Scientist: The target is a Chitinophaga copper homeostasis lipoprotein: MKQLTLVTVALLITISYSCNQSAKKSGTANTTETATEQYITYSGTLPCADCSGILTKLTITSPDSIVHHFKMTETYQGLNNKGDQDFNSEGIYLITKGSVNDPNAIIITLNPDKDKNLQRYYQKISEDELRMLDMDQKAIPSNLNYSLKKQ

The starting minibinder is: QSEEERRREARELLAEARRRIEEAEQQGASEEEIEELYDTYRYINLLFMSGLYPKGYEKKLFA

In silico complex, binder last:
């Protein structure tokens, strides 16, 4: 009754070969799991009261996506004369149409679910430009730069 | 003008915010406590950028 054992071992070797072949195919499939999630990055240097500028890099999921998520890096340039300091944040964003002054404005609100001091507001000027708004979601009258440009 | 005054108020409050951050770091405060202090620091710059007088928010900033 021990001879069946030898046949079983041979079959196990065959199974191992099949697994290896399957793993190779999966590993090299340039499967177009077309990452349906697209990210858009905007950047620009915004004003700073006590440093050279705040380099802002905002990455958002496409407005078409089911999940509206952002990542942001704010780099305070020349702070403390030791170089730059980075602050990272992430969360959800809300996209809405209409502001007090412009019923066609497209407004992006970061952290709509958090305290106001953590929120940021941008008007989508074009596919390639967001402009920072004040805390009342109004344009900031200034000669300084408040725009983030698409990378 | 008003931008110069708002910048002066912002710089004063930002210096206080930096002092509090330095003190908290020296005392070994948690990362969460230090992050909240940096949130206040960044918010003061936002008030300045927004055309507001930051000293009007001082109690809320440091409460």
């Amino acid at each position: 009754m021990k001879q069946l054992t030898l046949v079983t071992v041979a079959l196990l070797i065959t199974i191992s070969y099949s697994c290896n072949q399957s793993a190779k195919k999966s590993g090299t499939a340039n499967t177009t799991e077309t990452a349906t999630e697209q990210y858009i990055t905007y950047s620009g240097t915004l004003p700073c009261a006590d440093c050279s500028g705040i380099l802002t890099k905002l990455t958002i999921t496409s407005p078409d996506s089911i999940v509206h998520h952002f990542k942001m890096t704010e780099t305070y340039q020349g702070l403390n004369n030791k170089g730059d300091q980075d602050f990272n944040s992430e969360g959800i964003y809300l996209i809405t149409k209409g502001s007090v002054n412009d019923p066609n404005a497209i407004i992006i609100t970061l952290n709509p679910d958090k305290d106001k001091n953590l929120q940021r507001y941008y008007q989508k000027i074009s596919e390639d430009e967001l402009r920072m708004l004040d805390m009342d979601q109004k344009a900031i009258p200034s000669n300084l730069n408040y725009s983030l440009k698409k990378q | 003008q008003s931008e110069e005054e708002r910048r002066r108020e912002a710089r004063e409050l930002l210096a206080e915010a930096r002092r509090r951050i330095e003190e908290a770091e020296q005392q070994g405060a948690s990362e969460e406590e230090i992050e909240e202090l940096y949130d206040t620091y960044r918010y003061i710059n936002l008030l300045f950028m927004s055309g507001l007088y930051p000293k009007g928010y001082e109690k809320k900033l440091f409460a």

Where do they meet?

Colleague: Mostly along the binder's second helix. The target offers a loop from Pro47 to Asp50, strands carrying Tyr76, Phe87 and Arg120, and another loop around Met135. Every structure and outcome here is a computed prediction, unconfirmed by experiment. Swapped residues are always the binder's, and the partners they touch are the target's.

Scientist: What about Arg11Pro/Leu52Gln? First-helix Arg11 hydrogen-bonds to Ala49's backbone, while loop residue Leu52 has no steady partner.

Colleague: This mutant is predicted to bind better and becomes the reference, the design we build on and compare against. Pro11 makes no lasting contact, but Gln52 rests against Asp134 and hydrogen-bonds to Asp136 and Met135's backbone. The amide may anchor the loop, though either swap could contribute.

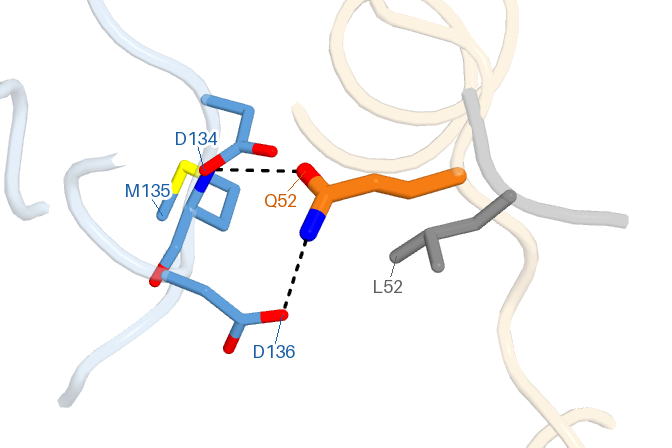
Leu52Gln, with the old side chain gray, the new orange, and target Asp134, Met135 and Asp136 blue. Here and below, any dashes link polar atoms that lie close in one sampled model; some don't hold up in repeat predictions, and the text doesn't count them.

Scientist: And Tyr41Ile/Gln52Asn? Second-helix Tyr41 hydrogen-bonds to Asp50 and touches Tyr76 and Leu79, while Gln52 holds the Met135 loop.

Colleague: It is predicted to bind far worse, and the pose shifts. Ile41 keeps only Tyr76, and Asn52 loses Met135. Both replacements may be too short.

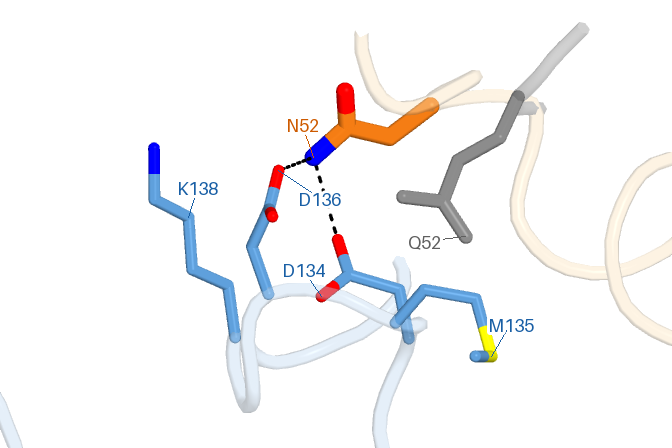
Gln52Asn beside target Asp134, Met135 and Asp136.

Scientist: Asn45Gln/Leu46Tyr, further along that helix? Asn45 hydrogen-bonds to Asp50 and Ala49's backbone, and Leu46 touches Arg120 and Met132.

Colleague: Predicted binding is about the same, so the reference stays. Gln45 keeps both bonds, and Tyr46 adds bonds to the Leu133 and Asp134 backbones, without evident benefit.

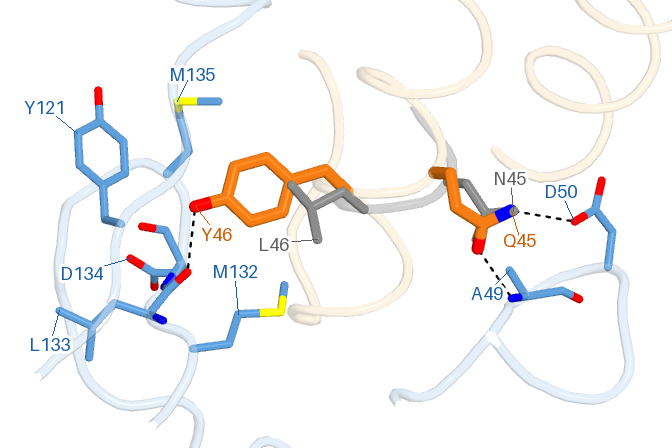
Asn45Gln/Leu46Tyr among target Ala49, Asp50, Leu133 and Asp134.

Scientist: Arg42Leu/Met49Arg? Arg42 salt-bridges to Glu74 and lies against Tyr76 and Phe87. Met49 covers Pro47 through Ala49.

Colleague: That pair is predicted to bind much worse. Leu42 keeps the aromatic contacts but loses the bridge. Arg49 picks up Glu74 yet sits near Arg120, where another positive charge may be costly.

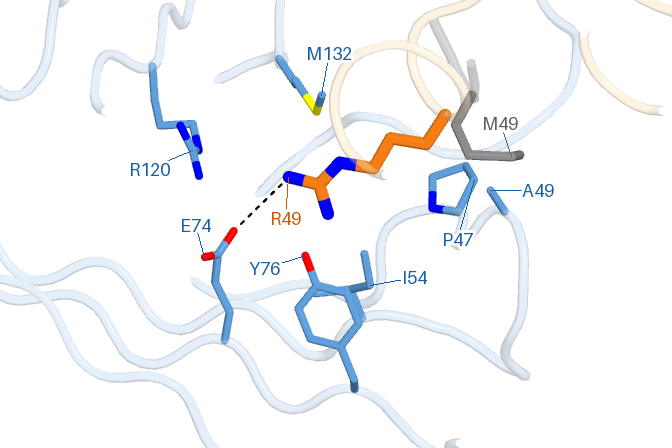
Met49Arg near target Pro47, Glu74 and Arg120.

Scientist: What of Asp39Glu/Met49Ser? Asp39 touches Leu118, and Met49 still lies on the Pro47 loop.

Colleague: It is predicted to bind better, making it the reference. Glu39 keeps Leu118. Ser49 touches Pro47 and Cys48 and retains a backbone hydrogen bond to Tyr146. No new partner explains the gain.

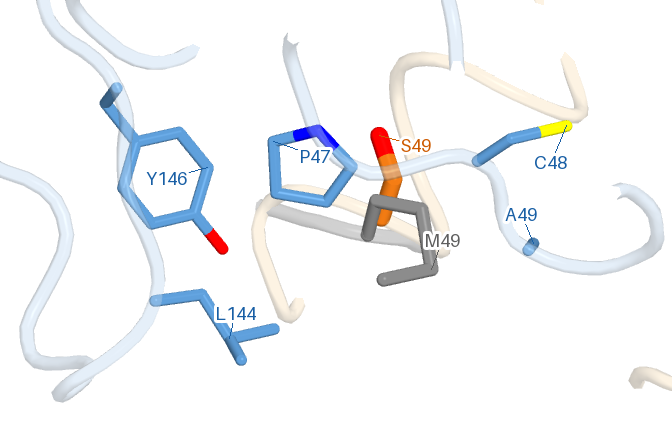
Met49Ser beside target Pro47, Cys48 and Tyr146.

Scientist: Pro11Arg/Asn45Gln? Pro11 has no regular partner, and Asn45 bonds to Ala49 and Asp50.

Colleague: This one is predicted to bind worse. Arg11 only grazes Ala49. Gln45 keeps its bonds and reaches Ile54 and Tyr76, but binder residues 14, 43 and 49 lose some packing. The longer amide may nudge its neighbours, though Arg11 could be responsible.

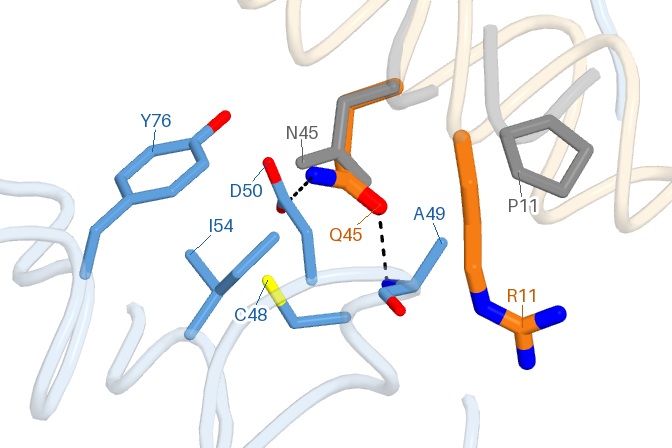
Pro11Arg/Asn45Gln with target Ala49, Asp50, Ile54 and Tyr76.

Scientist: Arg42Gln/Asn45Trp? Arg42 lies against Tyr76 and Phe87, with Asn45 at the Asp50 loop.

Colleague: The mutant is predicted to bind worse, in a different pose. Gln42 now bonds to Leu133's backbone and Trp45 to Asn117's. Tryptophan probably cannot fit where asparagine sits.

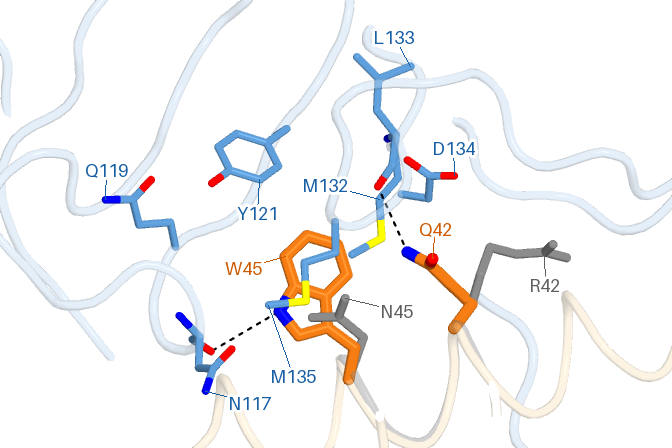
Arg42Gln/Asn45Trp near target Asn117, Leu133 and Asp134, with the old binder laid onto the new pose.

Scientist: Glu39Asp/Ser49Ile? Glu39 touches Leu118, and Ser49 touches Pro47 and Cys48.

Colleague: Predicted binding hardly changes, and the reference stands. Asp39 keeps Leu118, while Ile49 adds Ala49 and Met132. Since aspartate is back without a net penalty, the earlier gain may owe more to replacing methionine.

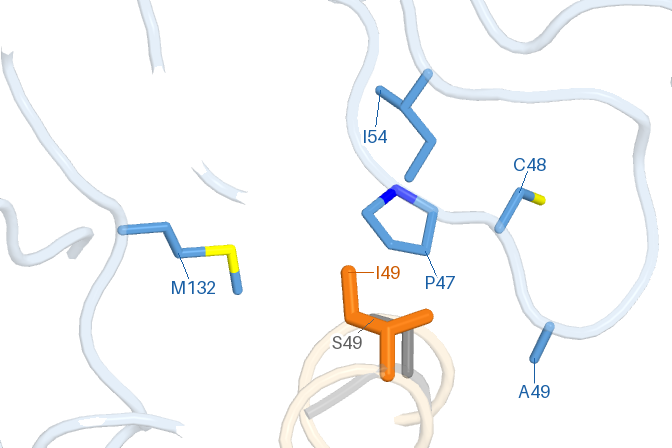
Ser49Ile among target Pro47, Cys48, Ala49 and Met132.

Scientist: How about Leu46Trp/Gln52Leu? Leu46 contacts Arg120, Met132 and Met135, and Gln52 bonds to Met135 and Asp136.

Colleague: It is predicted to bind about equally well, so neither swap is kept. Trp46 adds Tyr121 and a bond to Leu133's backbone. Leu52 preserves the packing but loses the hydrogen bonds. Gain and loss may cancel.

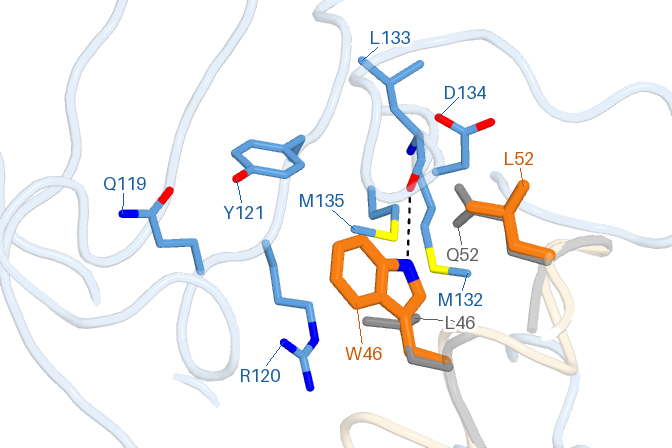
Leu46Trp/Gln52Leu with target Arg120, Tyr121, Leu133 and Met135.

Scientist: Glu22His/Tyr43Phe? First-helix Glu22 has no stable contact, and Tyr43 leans on Asn117 and Met135.

Colleague: This mutant is predicted to bind better and takes over as the reference. His22 also lacks a partner, and Phe43 keeps the same neighbours, so the contacts leave the gain unexplained. Perhaps shedding the hydroxyl makes the ring easier to bury.

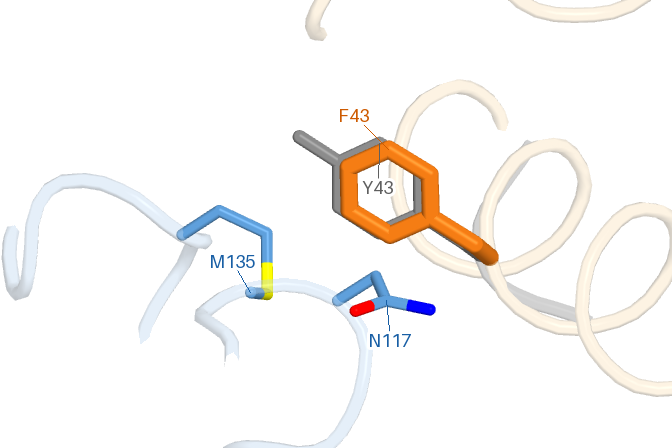
Tyr43Phe beside target Asn117 and Met135.

Scientist: Thr40Tyr/Asn45Phe? Thr40 has no consistent partner. Asn45 bonds to Ala49 and Asp50 and touches Tyr76.

Colleague: It is predicted to bind far worse, with no reliable placement from which to read contacts. Phenylalanine cannot supply the amide's hydrogen bonds and may crowd the loop, though Tyr40 could also interfere.

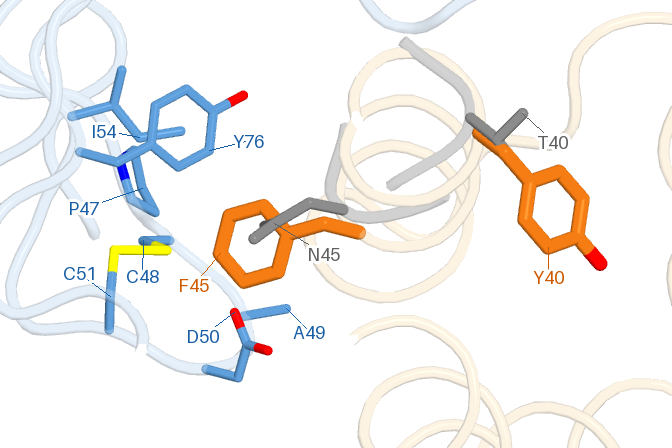
Thr40Tyr/Asn45Phe laid onto the earlier pose, near target Ala49, Asp50 and Tyr76.

Scientist: Phe43Gln/Gln52Tyr? Phe43 touches Asn117 and Met135, while Gln52 holds Asp134 through Asp136.

Colleague: That combination is predicted to bind worse. The binder shifts, Gln43 keeps only Met135, and Tyr52 moves to Pro141. New salt bridges, from binder Glu39 to Arg120 and binder Lys60 to Asp136, apparently cannot replace the lost packing and hydrogen bonds.

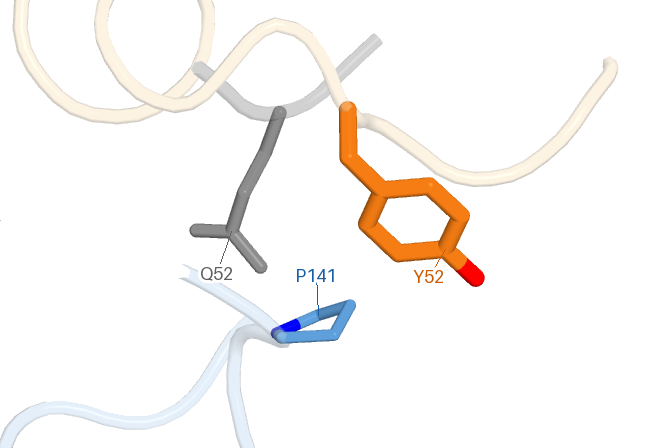
Gln52Tyr near target Pro141, with the old binder laid onto the new pose.

Scientist: Leu14Asn/Tyr41Asp? First-helix Leu14 rests on Ala49 and Asp50, and Tyr41 spans Asp50, Tyr76 and Leu79.

Colleague: It is predicted to bind much worse, and its position becomes uncertain. Both swaps remove nonpolar surface, and Asp41 would probably repel the target's Asp50.

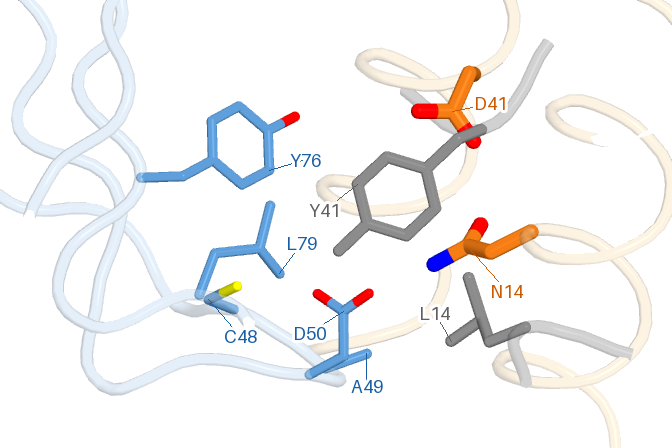
Leu14Asn/Tyr41Asp with target Ala49, Asp50, Tyr76 and Leu79.

Scientist: Glu39Tyr/Ser50His? Glu39 touches Leu118, and Ser50, late in the second helix, touches Asp134 and Ile140.

Colleague: Predicted binding is far worse. Tyr39 adds Asn117 and His50 adds Met132, but the pose shifts. The larger rings may stop the helix from seating well.

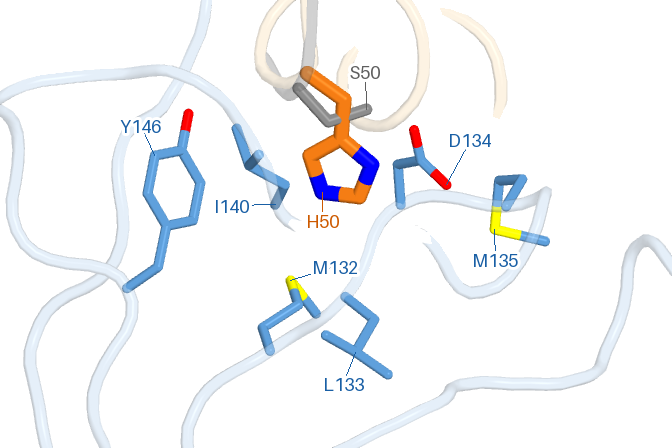
Ser50His among target Met132, Asp134 and Ile140.

Scientist: Arg18Met/Tyr38Lys? First-helix Arg18 salt-bridges to Asp50. Second-helix Tyr38 hydrogen-bonds to Gln85 and lies against Phe87.

Colleague: The mutant is predicted to bind far worse. Met18 merely brushes Leu79 and Phe87, and Lys38 retains only Phe87. Losing both polar links is the likely cost, though their shares cannot be separated.

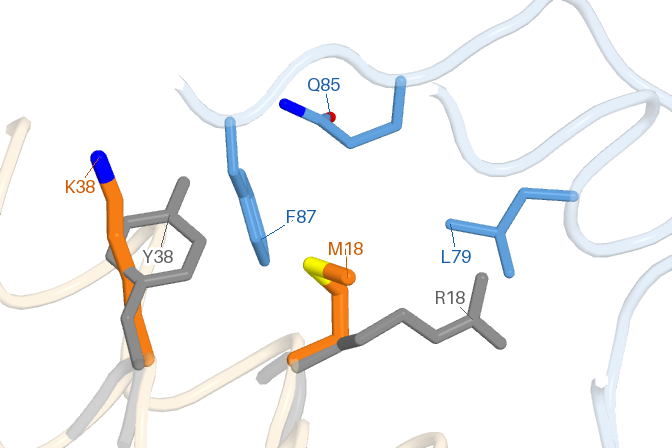
Arg18Met/Tyr38Lys near target Leu79, Gln85 and Phe87, with the old binder laid onto the new pose.

Scientist: Asn45Asp/Leu46Met? Asn45 bonds to Ala49 and Asp50, and Leu46 meets Arg120, Met132 and Met135.

Colleague: This is predicted to bind worse. Asp45 bonds to the Ala49 and Asp50 backbones but loses the bond to Asp50's side chain, and Met46 loses Arg120. A neutral amide probably suits that acidic neighbour better than another carboxylate.

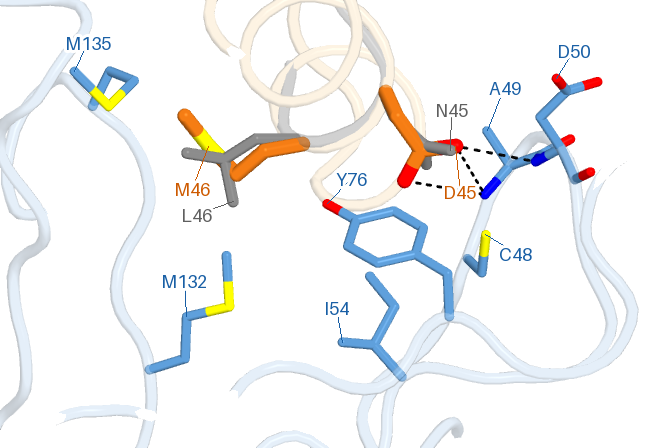
Asn45Asp/Leu46Met with target Ala49, Asp50, Met132 and Met135.

Scientist: Which design comes out best overall?

Colleague: The one carrying Arg11Pro/Glu22His/Asp39Glu/Tyr43Phe/Met49Ser/Leu52Gln. It is predicted to bind far better than the start, with a confidently modelled interface: QSEEERRREAPELLAEARRRIHEAEQQGASEEEIEELYETYRFINLLFSSGQYPKGYEKKLFA

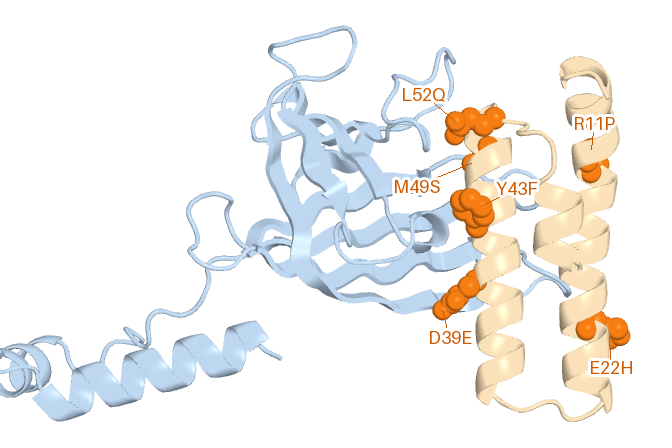
The final complex, with the target pale blue, the binder pale orange and the changed side chains as orange spheres.

Scientist: So what does this target want from a binder?

Colleague: The swaps come in pairs, so individual preferences are inferences. Around the target's Asp50, the predictions favor a nonpolar Leu14, a positive Arg18, a hydrogen-bonding ring at Tyr41 and a compact amide at Asn45. Binder Tyr38 and Arg42 cover the strands around Phe87.

On the target's Met135 side, they favor an aromatic at binder position 43, leucine or a larger ring at 46, a small residue at 50, and glutamine's reach and hydrogen bonds at 52. Serine or isoleucine suits 49. They disfavor acids at 41 or 45, rings at 45, 50 or 52, and arginine at 49, even when such changes bring additional contacts.